Interviewer: Which surface of the target, a TNT domain-containing protein from Corynebacterium, does this 91-residue minibinder cover?

Target: MIDRLGSKKGNYLWNATDSFPMRSLPPWIEMTYYAKFERTENPLPEGVQVRYGEIAPAFEQPGGGTQYLFEKVLYRNGEPVGVESLSVEELVAYGILREVE

Starting binder: MLLEIEFGSKTLYVEVDKKDLSKVSLFDENGKEIGSKSKKILKKTPNTVWAAFDDVKIVVDVNVKAKSVAIFDKEKDDSPSSKLTKVLDDN

Predicted structure:
Amino acid sequence: MIDRLGSKKGNYLWNATDSFPMRSLPPWIEMTYYAKFERTENPLPEGVQVRYGEIAPAFEQPGGGTQYLFEKVLYRNGEPVGVESLSVEELVAYGILREVE
Amino acid sequence: MLLEIEFGSKTLYVEVDKKDLSKVSLFDENGKEIGSKSKKILKKTPNTVWAAFDDVKIVVDVNVKAKSVAIFDKEKDDSPSSKLTKVLDDN
């Protein structure tokens, strides 16, 4: 189960079991929008990849949680020219994630 | 000290004066200073400074001991891990 604190137009996701301090977010963050998601059975579209890693300490929080980022490789004339982070709302629209509760 | 961090599909640069952490500056991918007119120092400790650049909706946490920068995007509520920091100049 993965989740998000904040706007669904953002790109980062977390493990739902990670405490707030494990996410290294600024302490004044209000939980205006919170949602949980699950990965669907759909394969990732061509060129879409998932990056994840341990969160470093920041904003006087210890970190140690995991953040996830879905990226799409961008091509021009058949050549990779960069990556674009996918928003949570795009991940739902693409059928990669489904919101739960 | 000059730090580079990727933010979304763009690169940002943060410069901080080790002798006065309130002299922290933010630059876009072209090296142009941004946010300077809206800069507010939110917190300062011997090794860290938090600065808000409200007209570009960015908050930074710079740690000169760890040589890292964390960025929070107030528009998208996003914060990439500070592990992605590159040190371009340590003087």
């Amino acid at each position: 189960m993965i989740d998000r604190l904040g706007s669904k137009k953002g790109n980062y996701l977390w493990n739902a079991t990670d405490s707030f301090p494990m996410r290294s977010l600024p302490p004044w963050i209000e939980m205006t929008y919170y949602a949980k998601f699950e990965r669907t059975e759909n394969p990732l579209p061509e060129g879409v990849q998932v990056r994840y890693g341990e969160i470093a300490p920041a904003f006087e929080q210890p970190g140690g949680g995991t953040q996830y980022l879905f990226e799409k490789v961008l091509y021009r004339n058949g050549e990779p020219v960069g990556v674009e982070s996918l928003s949570v709302e795009e991940l739902v629209a693409y059928g990669i994630l489904r919101e739960v509760e | 000290m000059l730090l580079e961090i990727e933010f979304g599909s763009k690169t940002l640069y943060v410069e901080v004066d080790k002798k006065d952490l309130s002299k922290v500056s933010l630059f876009d991918e072209n090296g142009k200073e941004i946010g300077s007119k809206s800069k507010k120092i939110l917190k300062k400790t011997p090794n860290t400074v938090w600065a808000a650049f409200d007209d570009v909706k960015i908050v930074v946490d710079v740690n000169v001991k760890a040589k890292s920068v964390a960025i929070f995007d107030k528009e998208k509520d996003d914060s990439p891990s500070s592990k992605l920091t590159k040190v371009l100049d340590d003087n």

Designer: It covers target loops around Trp28 and Phe59 and a neighbouring patch with Arg4, Tyr12 and Gln67. Every structure and outcome here is computed, not measured.

Interviewer: The first trial changes the binder with D61L/F72Y. What do the original residues do?

Designer: Binder Asp61 touches target Phe59 and hydrogen-bonds to its backbone, while binder Phe72 lies against target Leu25, Pro26, Ile29 and Phe59. Predicted affinity is far lower, so the start remains the running best. The variant cannot be placed reliably. Removing a hydrogen-bonding group or adding a hydroxyl among hydrophobic residues could each be responsible.

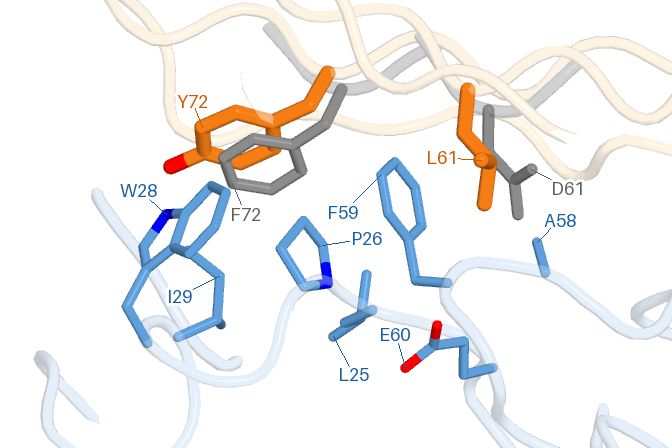
D61L/F72Y, with old side chains gray, new ones orange and target residues, including Ile29 and Phe59, blue. Each close-up shows one of several predicted models, with close polar atoms joined by dashes; the discussion ignores those that don't recur across predictions.

Interviewer: What about G8L?

Designer: Gly8, in a binder loop, has no consistent target contact. The change is predicted to boost binding and is kept. Leucine reaches target Asn11 and Tyr12, probably covering surface that glycine leaves bare.

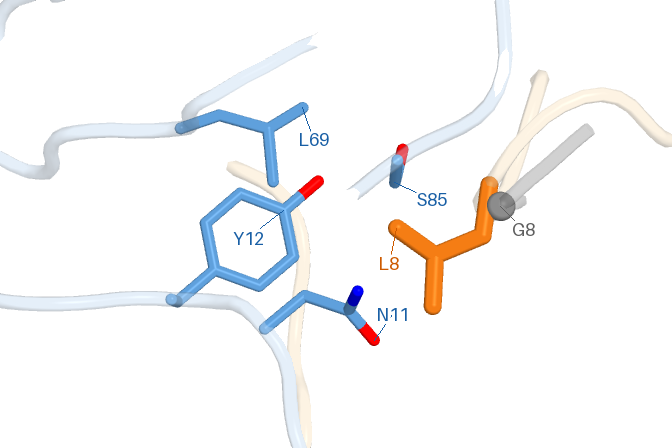
G8L near target Asn11 and Tyr12.

Interviewer: And L8P/S79T on top of that?

Designer: Binder Leu8 has those new contacts, and binder Ser79 hydrogen-bonds through its backbone to target Gln67. The pair is expected to hurt and is dropped. Threonine keeps that bond, and proline meets target Tyr12 and Ser85, but bonds to the backbone of target Ala56 and Pro57 disappear. Proline may constrain the loop, though neither change is isolated.

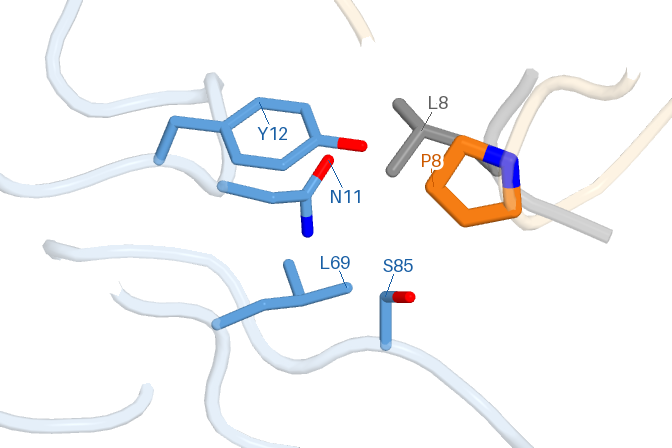
L8P near target Asn11, Tyr12 and Ser85.

Interviewer: How does L8H/S9F compare?

Designer: Next to Leu8, binder Ser9 hydrogen-bonds to the backbone of target Val83. Predicted affinity is about the same, so the running best stands. Histidine only grazes target Asn11, while phenylalanine spreads over target Glu71, Val83, Glu84 and Ser85. A loss and a gain may cancel.

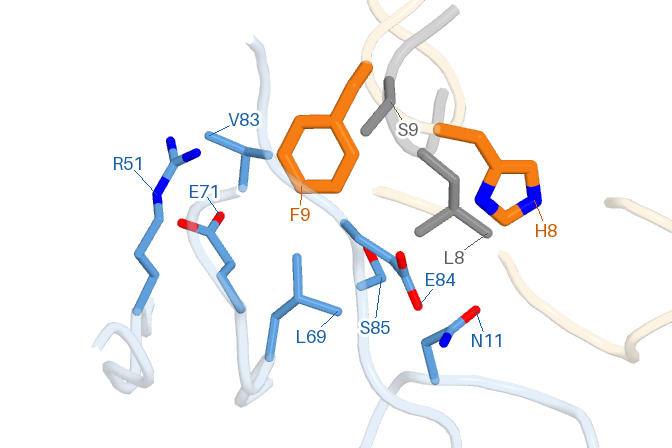
L8H/S9F near target Asn11, Glu71 and Val83.

Interviewer: What happens with P80V/K83Q?

Designer: In the running best, binder Pro80 brushes target Tyr12 and Gln67, and binder Lys83 brushes target Glu54 and Ala56. The pair is superior by the score and carries forward. Both new residues touch just as lightly, but binder Phe7 and the Leu8 backbone now engage target Tyr12, and binder Ser9 hydrogen-bonds to target Glu71. The benefit may be indirect, and neither change can be credited alone.

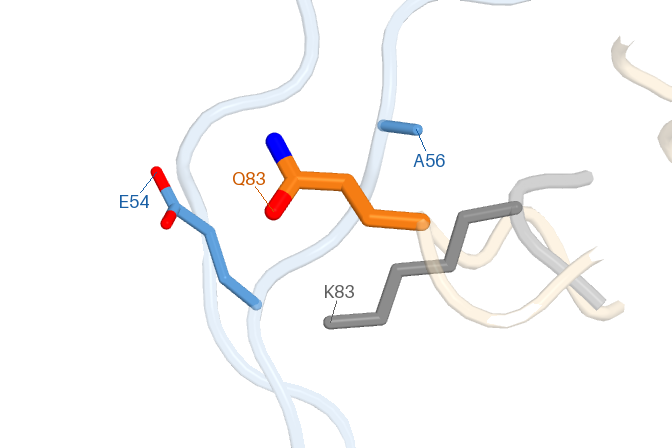
K83Q near target Glu54 and Ala56.

Interviewer: What does E6F/D78V replace?

Designer: Binder Glu6 only skims target Tyr12. Binder Asp78 forms a salt bridge with target Arg4, contacts target Gly10, and hydrogen-bonds to the backbone of target Asn11 and Tyr12. These changes are predicted to diminish binding greatly. Phenylalanine finds target Arg51, and valine retains only contact with target Tyr12. Losing the aspartate's polar network is the likeliest cause, although E6F may contribute.

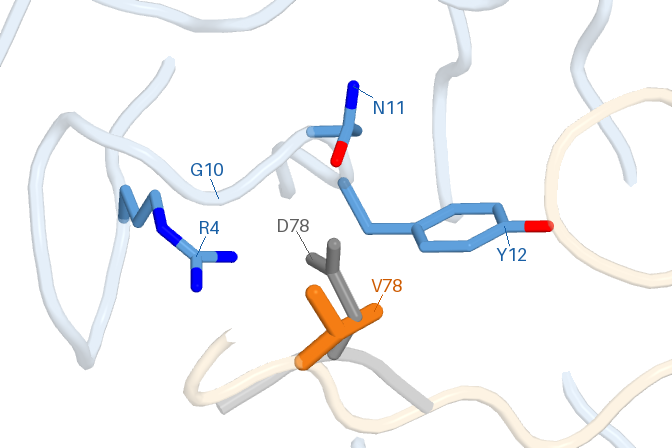
D78V near target Arg4, Asn11 and Tyr12.

Interviewer: And L8F alone?

Designer: Binder Leu8 rests on target Asn11 and Tyr12, with a backbone hydrogen bond to the latter. The variant is far inferior by the score. Phenylalanine touches both but lacks that bond, and binder Ser9 loses contacts with target Val83, Glu84 and Ser85. The bulkier ring plausibly displaces the loop.

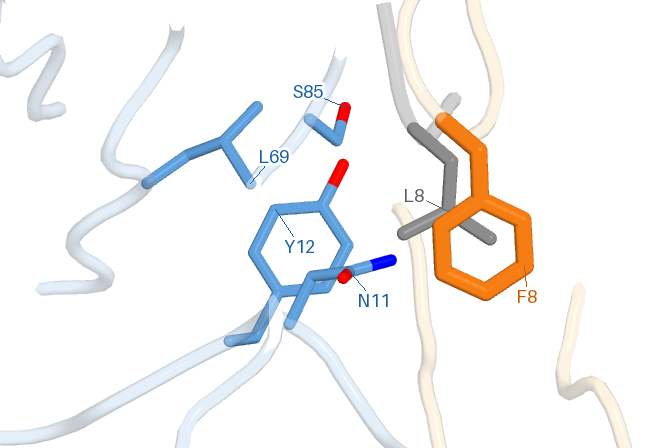
L8F near target Asn11, Tyr12 and Ser85.

Interviewer: Where does D90S sit?

Designer: In the binder's C-terminal strand, where Asp90 has no stable target partner. Predicted affinity is higher, making this the running best. Serine contacts target Gln49, binder Ser82 bonds to the backbone of target Glu54, and binder Leu84 engages target Tyr12 and Arg51. A small, neutral residue may let this whole stretch settle closer.

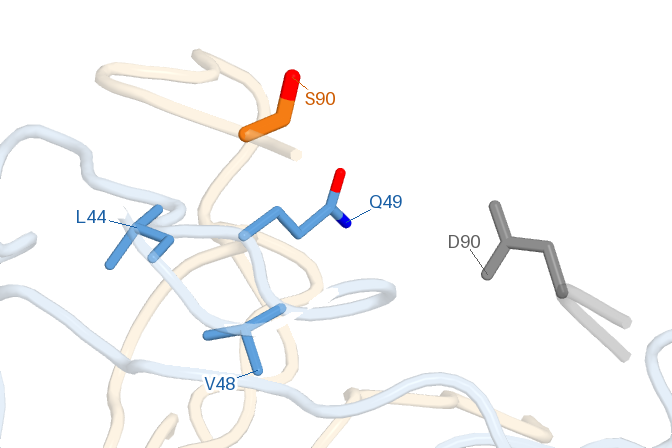
D90S near target Leu44, Val48 and Gln49, with the old binder overlaid on the new pose.

Interviewer: What does D61Y do?

Designer: It removes the binder aspartate that hydrogen-bonds to the backbone of target Phe59. That is expected to hurt. Tyrosine lies against target Ala58 and Phe59 without making the bond, which suggests that extra surface contact cannot replace it.

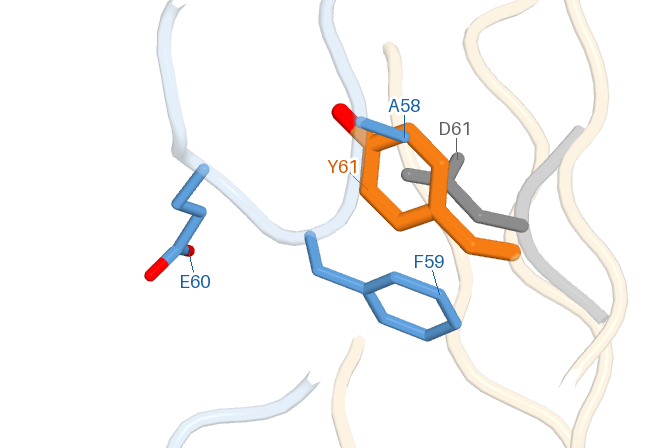
D61Y near target Ala58, Phe59 and Glu60.

Interviewer: How about S9Y?

Designer: Binder Ser9 now hydrogen-bonds to target Glu71 and the Ser85 backbone, and also touches target Val83 and Glu84. Predicted affinity is much lower with tyrosine. It keeps most of those contacts but loses the bond to Ser85. Binder Phe7's contact and Leu8's bond with target Tyr12 also go, as does binder Glu6's salt bridge to target Arg51. Accommodating the ring seems to disturb its neighbours.

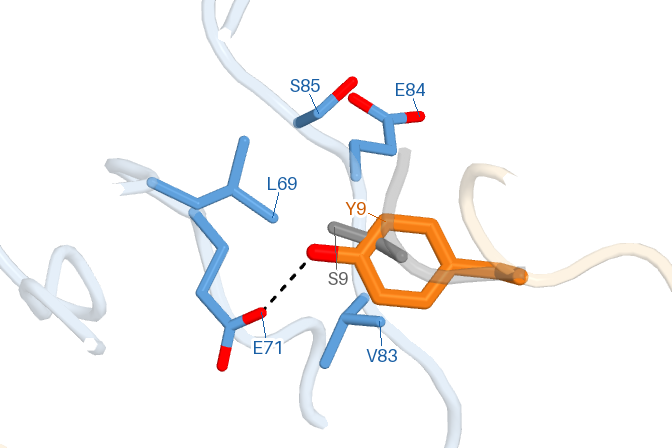
S9Y near target Glu71, Val83 and Ser85.

Interviewer: And S90E?

Designer: Binder Ser90 sits against target Gln49. Glutamate is predicted to diminish binding. It finds no lasting partner, and binder Ser82 and Leu84 lose their contacts with target Glu54 and Tyr12, respectively. Since aspartate also fails to engage, an acidic side chain appears unsuitable here.

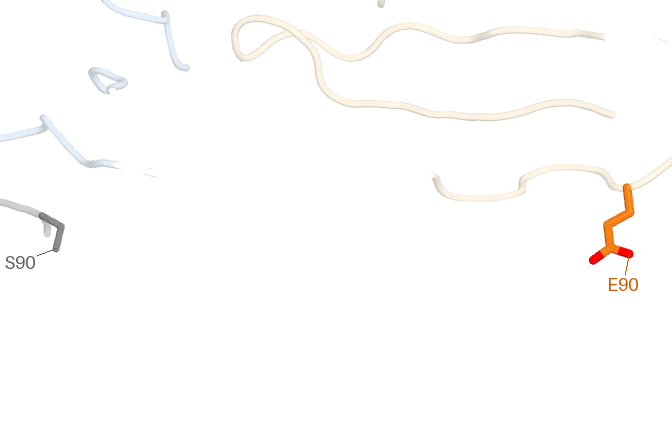
S90E, with the old binder overlaid on the new pose and no target residue near enough to draw.

Interviewer: What comes of S79A/T85V?

Designer: Binder Ser79 has its backbone bond to target Gln67, and binder Thr85 lightly touches target Tyr52. The pair is inferior by the score. Alanine keeps the bond and valine pairs with the Tyr52 backbone, but binder Lys86 and Leu88 lose their backbone pairing with target Tyr52 and Val50. The strand pairing may be shifting, through either change.

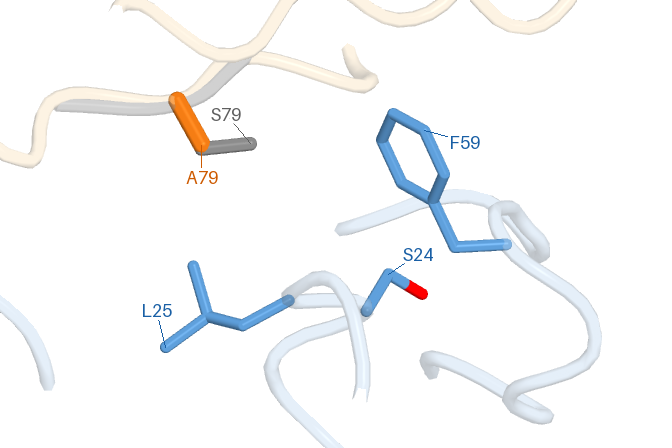
S79A near target Ser24, Leu25 and Phe59.

Interviewer: What about D89T?

Designer: Binder Asp89 forms a salt bridge with target Arg39, touches target Leu44 and pairs with the backbone of target Val50. With threonine, predicted affinity is lower. It holds none of these contacts, and its neighbours let go of target Tyr68 and Gln49. The charge pair probably helps pin the strand down.

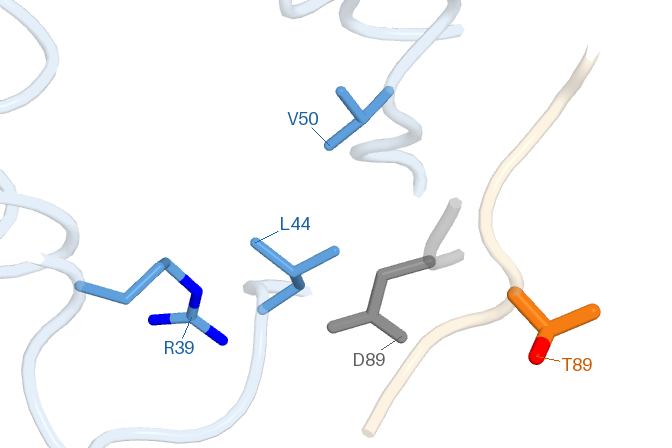
D89T near target Arg39, Leu44 and Val50.

Interviewer: How does L42Y/F72L fare?

Designer: Binder Leu42 just reaches target Trp28, and binder Phe72 nestles against target Pro26, Ile29 and Phe59. Together the changes are expected to hurt. Tyrosine makes no persistent contact, while leucine touches target Pro26 and Trp28 but misses Ile29 and Phe59. It may fill this patch less well, though L42Y could share the blame.

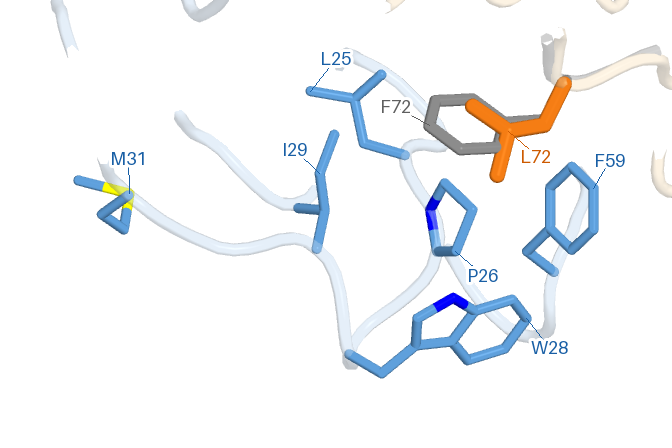
F72L near target Pro26, Trp28, Ile29 and Phe59.

Interviewer: And S9I?

Designer: Binder Ser9 supplies hydrogen bonds to target Glu71 and Ser85. Replacing it with isoleucine is predicted to diminish binding. Contact with target Val83 and Glu84 survives, but both bonds vanish, presumably because the hydroxyl is gone.

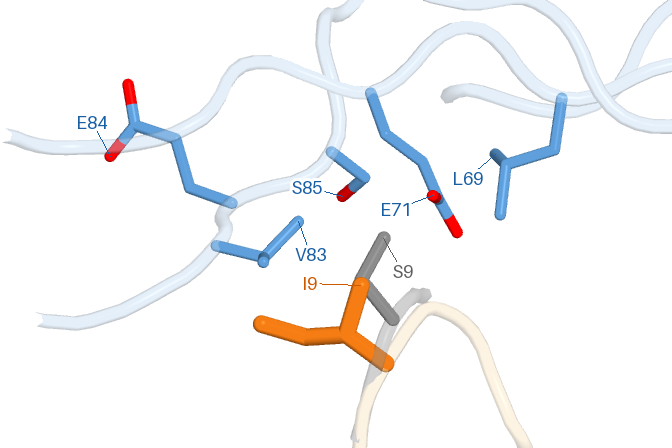
S9I near target Glu71, Val83 and Glu84.

Interviewer: What does V80L bring?

Designer: Binder Val80 makes only glancing contact with target Tyr12 and Gln67. Predicted affinity is essentially unchanged, so valine stays. Leucine sits more firmly on Tyr12, apparently with little net benefit.

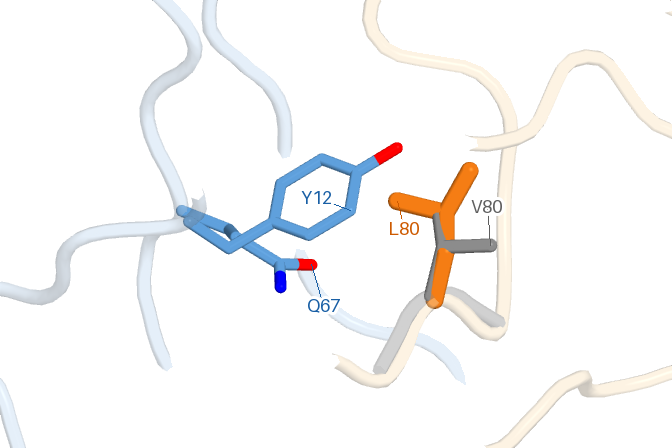
V80L near target Tyr12 and Gln67.

Interviewer: Which design is best overall?

Designer: The one carrying G8L/P80V/K83Q/D90S. It is far superior to the start by the score, and its interface is predicted with confidence.

Final binder: MLLEIEFLSKTLYVEVDKKDLSKVSLFDENGKEIGSKSKKILKKTPNTVWAAFDDVKIVVDVNVKAKSVAIFDKEKDDSVSSQLTKVLDSN

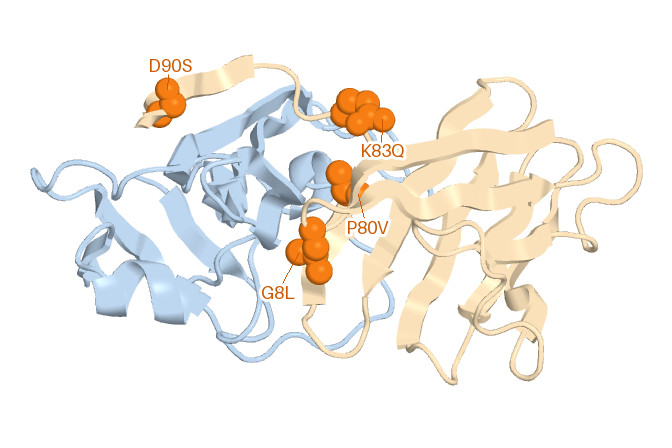
The final complex, with the target pale blue, the binder pale orange and side chains that differ from the start as orange spheres.

Interviewer: So what does this target want from a binder?

Designer: The predictions favor hydrophobic cover around target Trp28 and Phe59, supplied by binder Trp50, Val59, Ala70 and Phe72. They favor aspartates where a polar partner is waiting: binder Asp61 at the target's Phe59 backbone, Asp78 at the target's Arg4 and nearby loop, and Asp89 at the target's Arg39.

They also favor leucine at binder position 8, against target Tyr12, and a small hydrogen-bonding serine at 9. The binder's C-terminal strand pairs with the target strand from Gly47 to Tyr52, supported by binder Leu84, Leu88 and a small, neutral residue at 90. The things to avoid in the binder are phenylalanine at 8, tyrosine or isoleucine at 9, an acid at 90, and trading the anchoring aspartates for side chains that cannot make their bonds.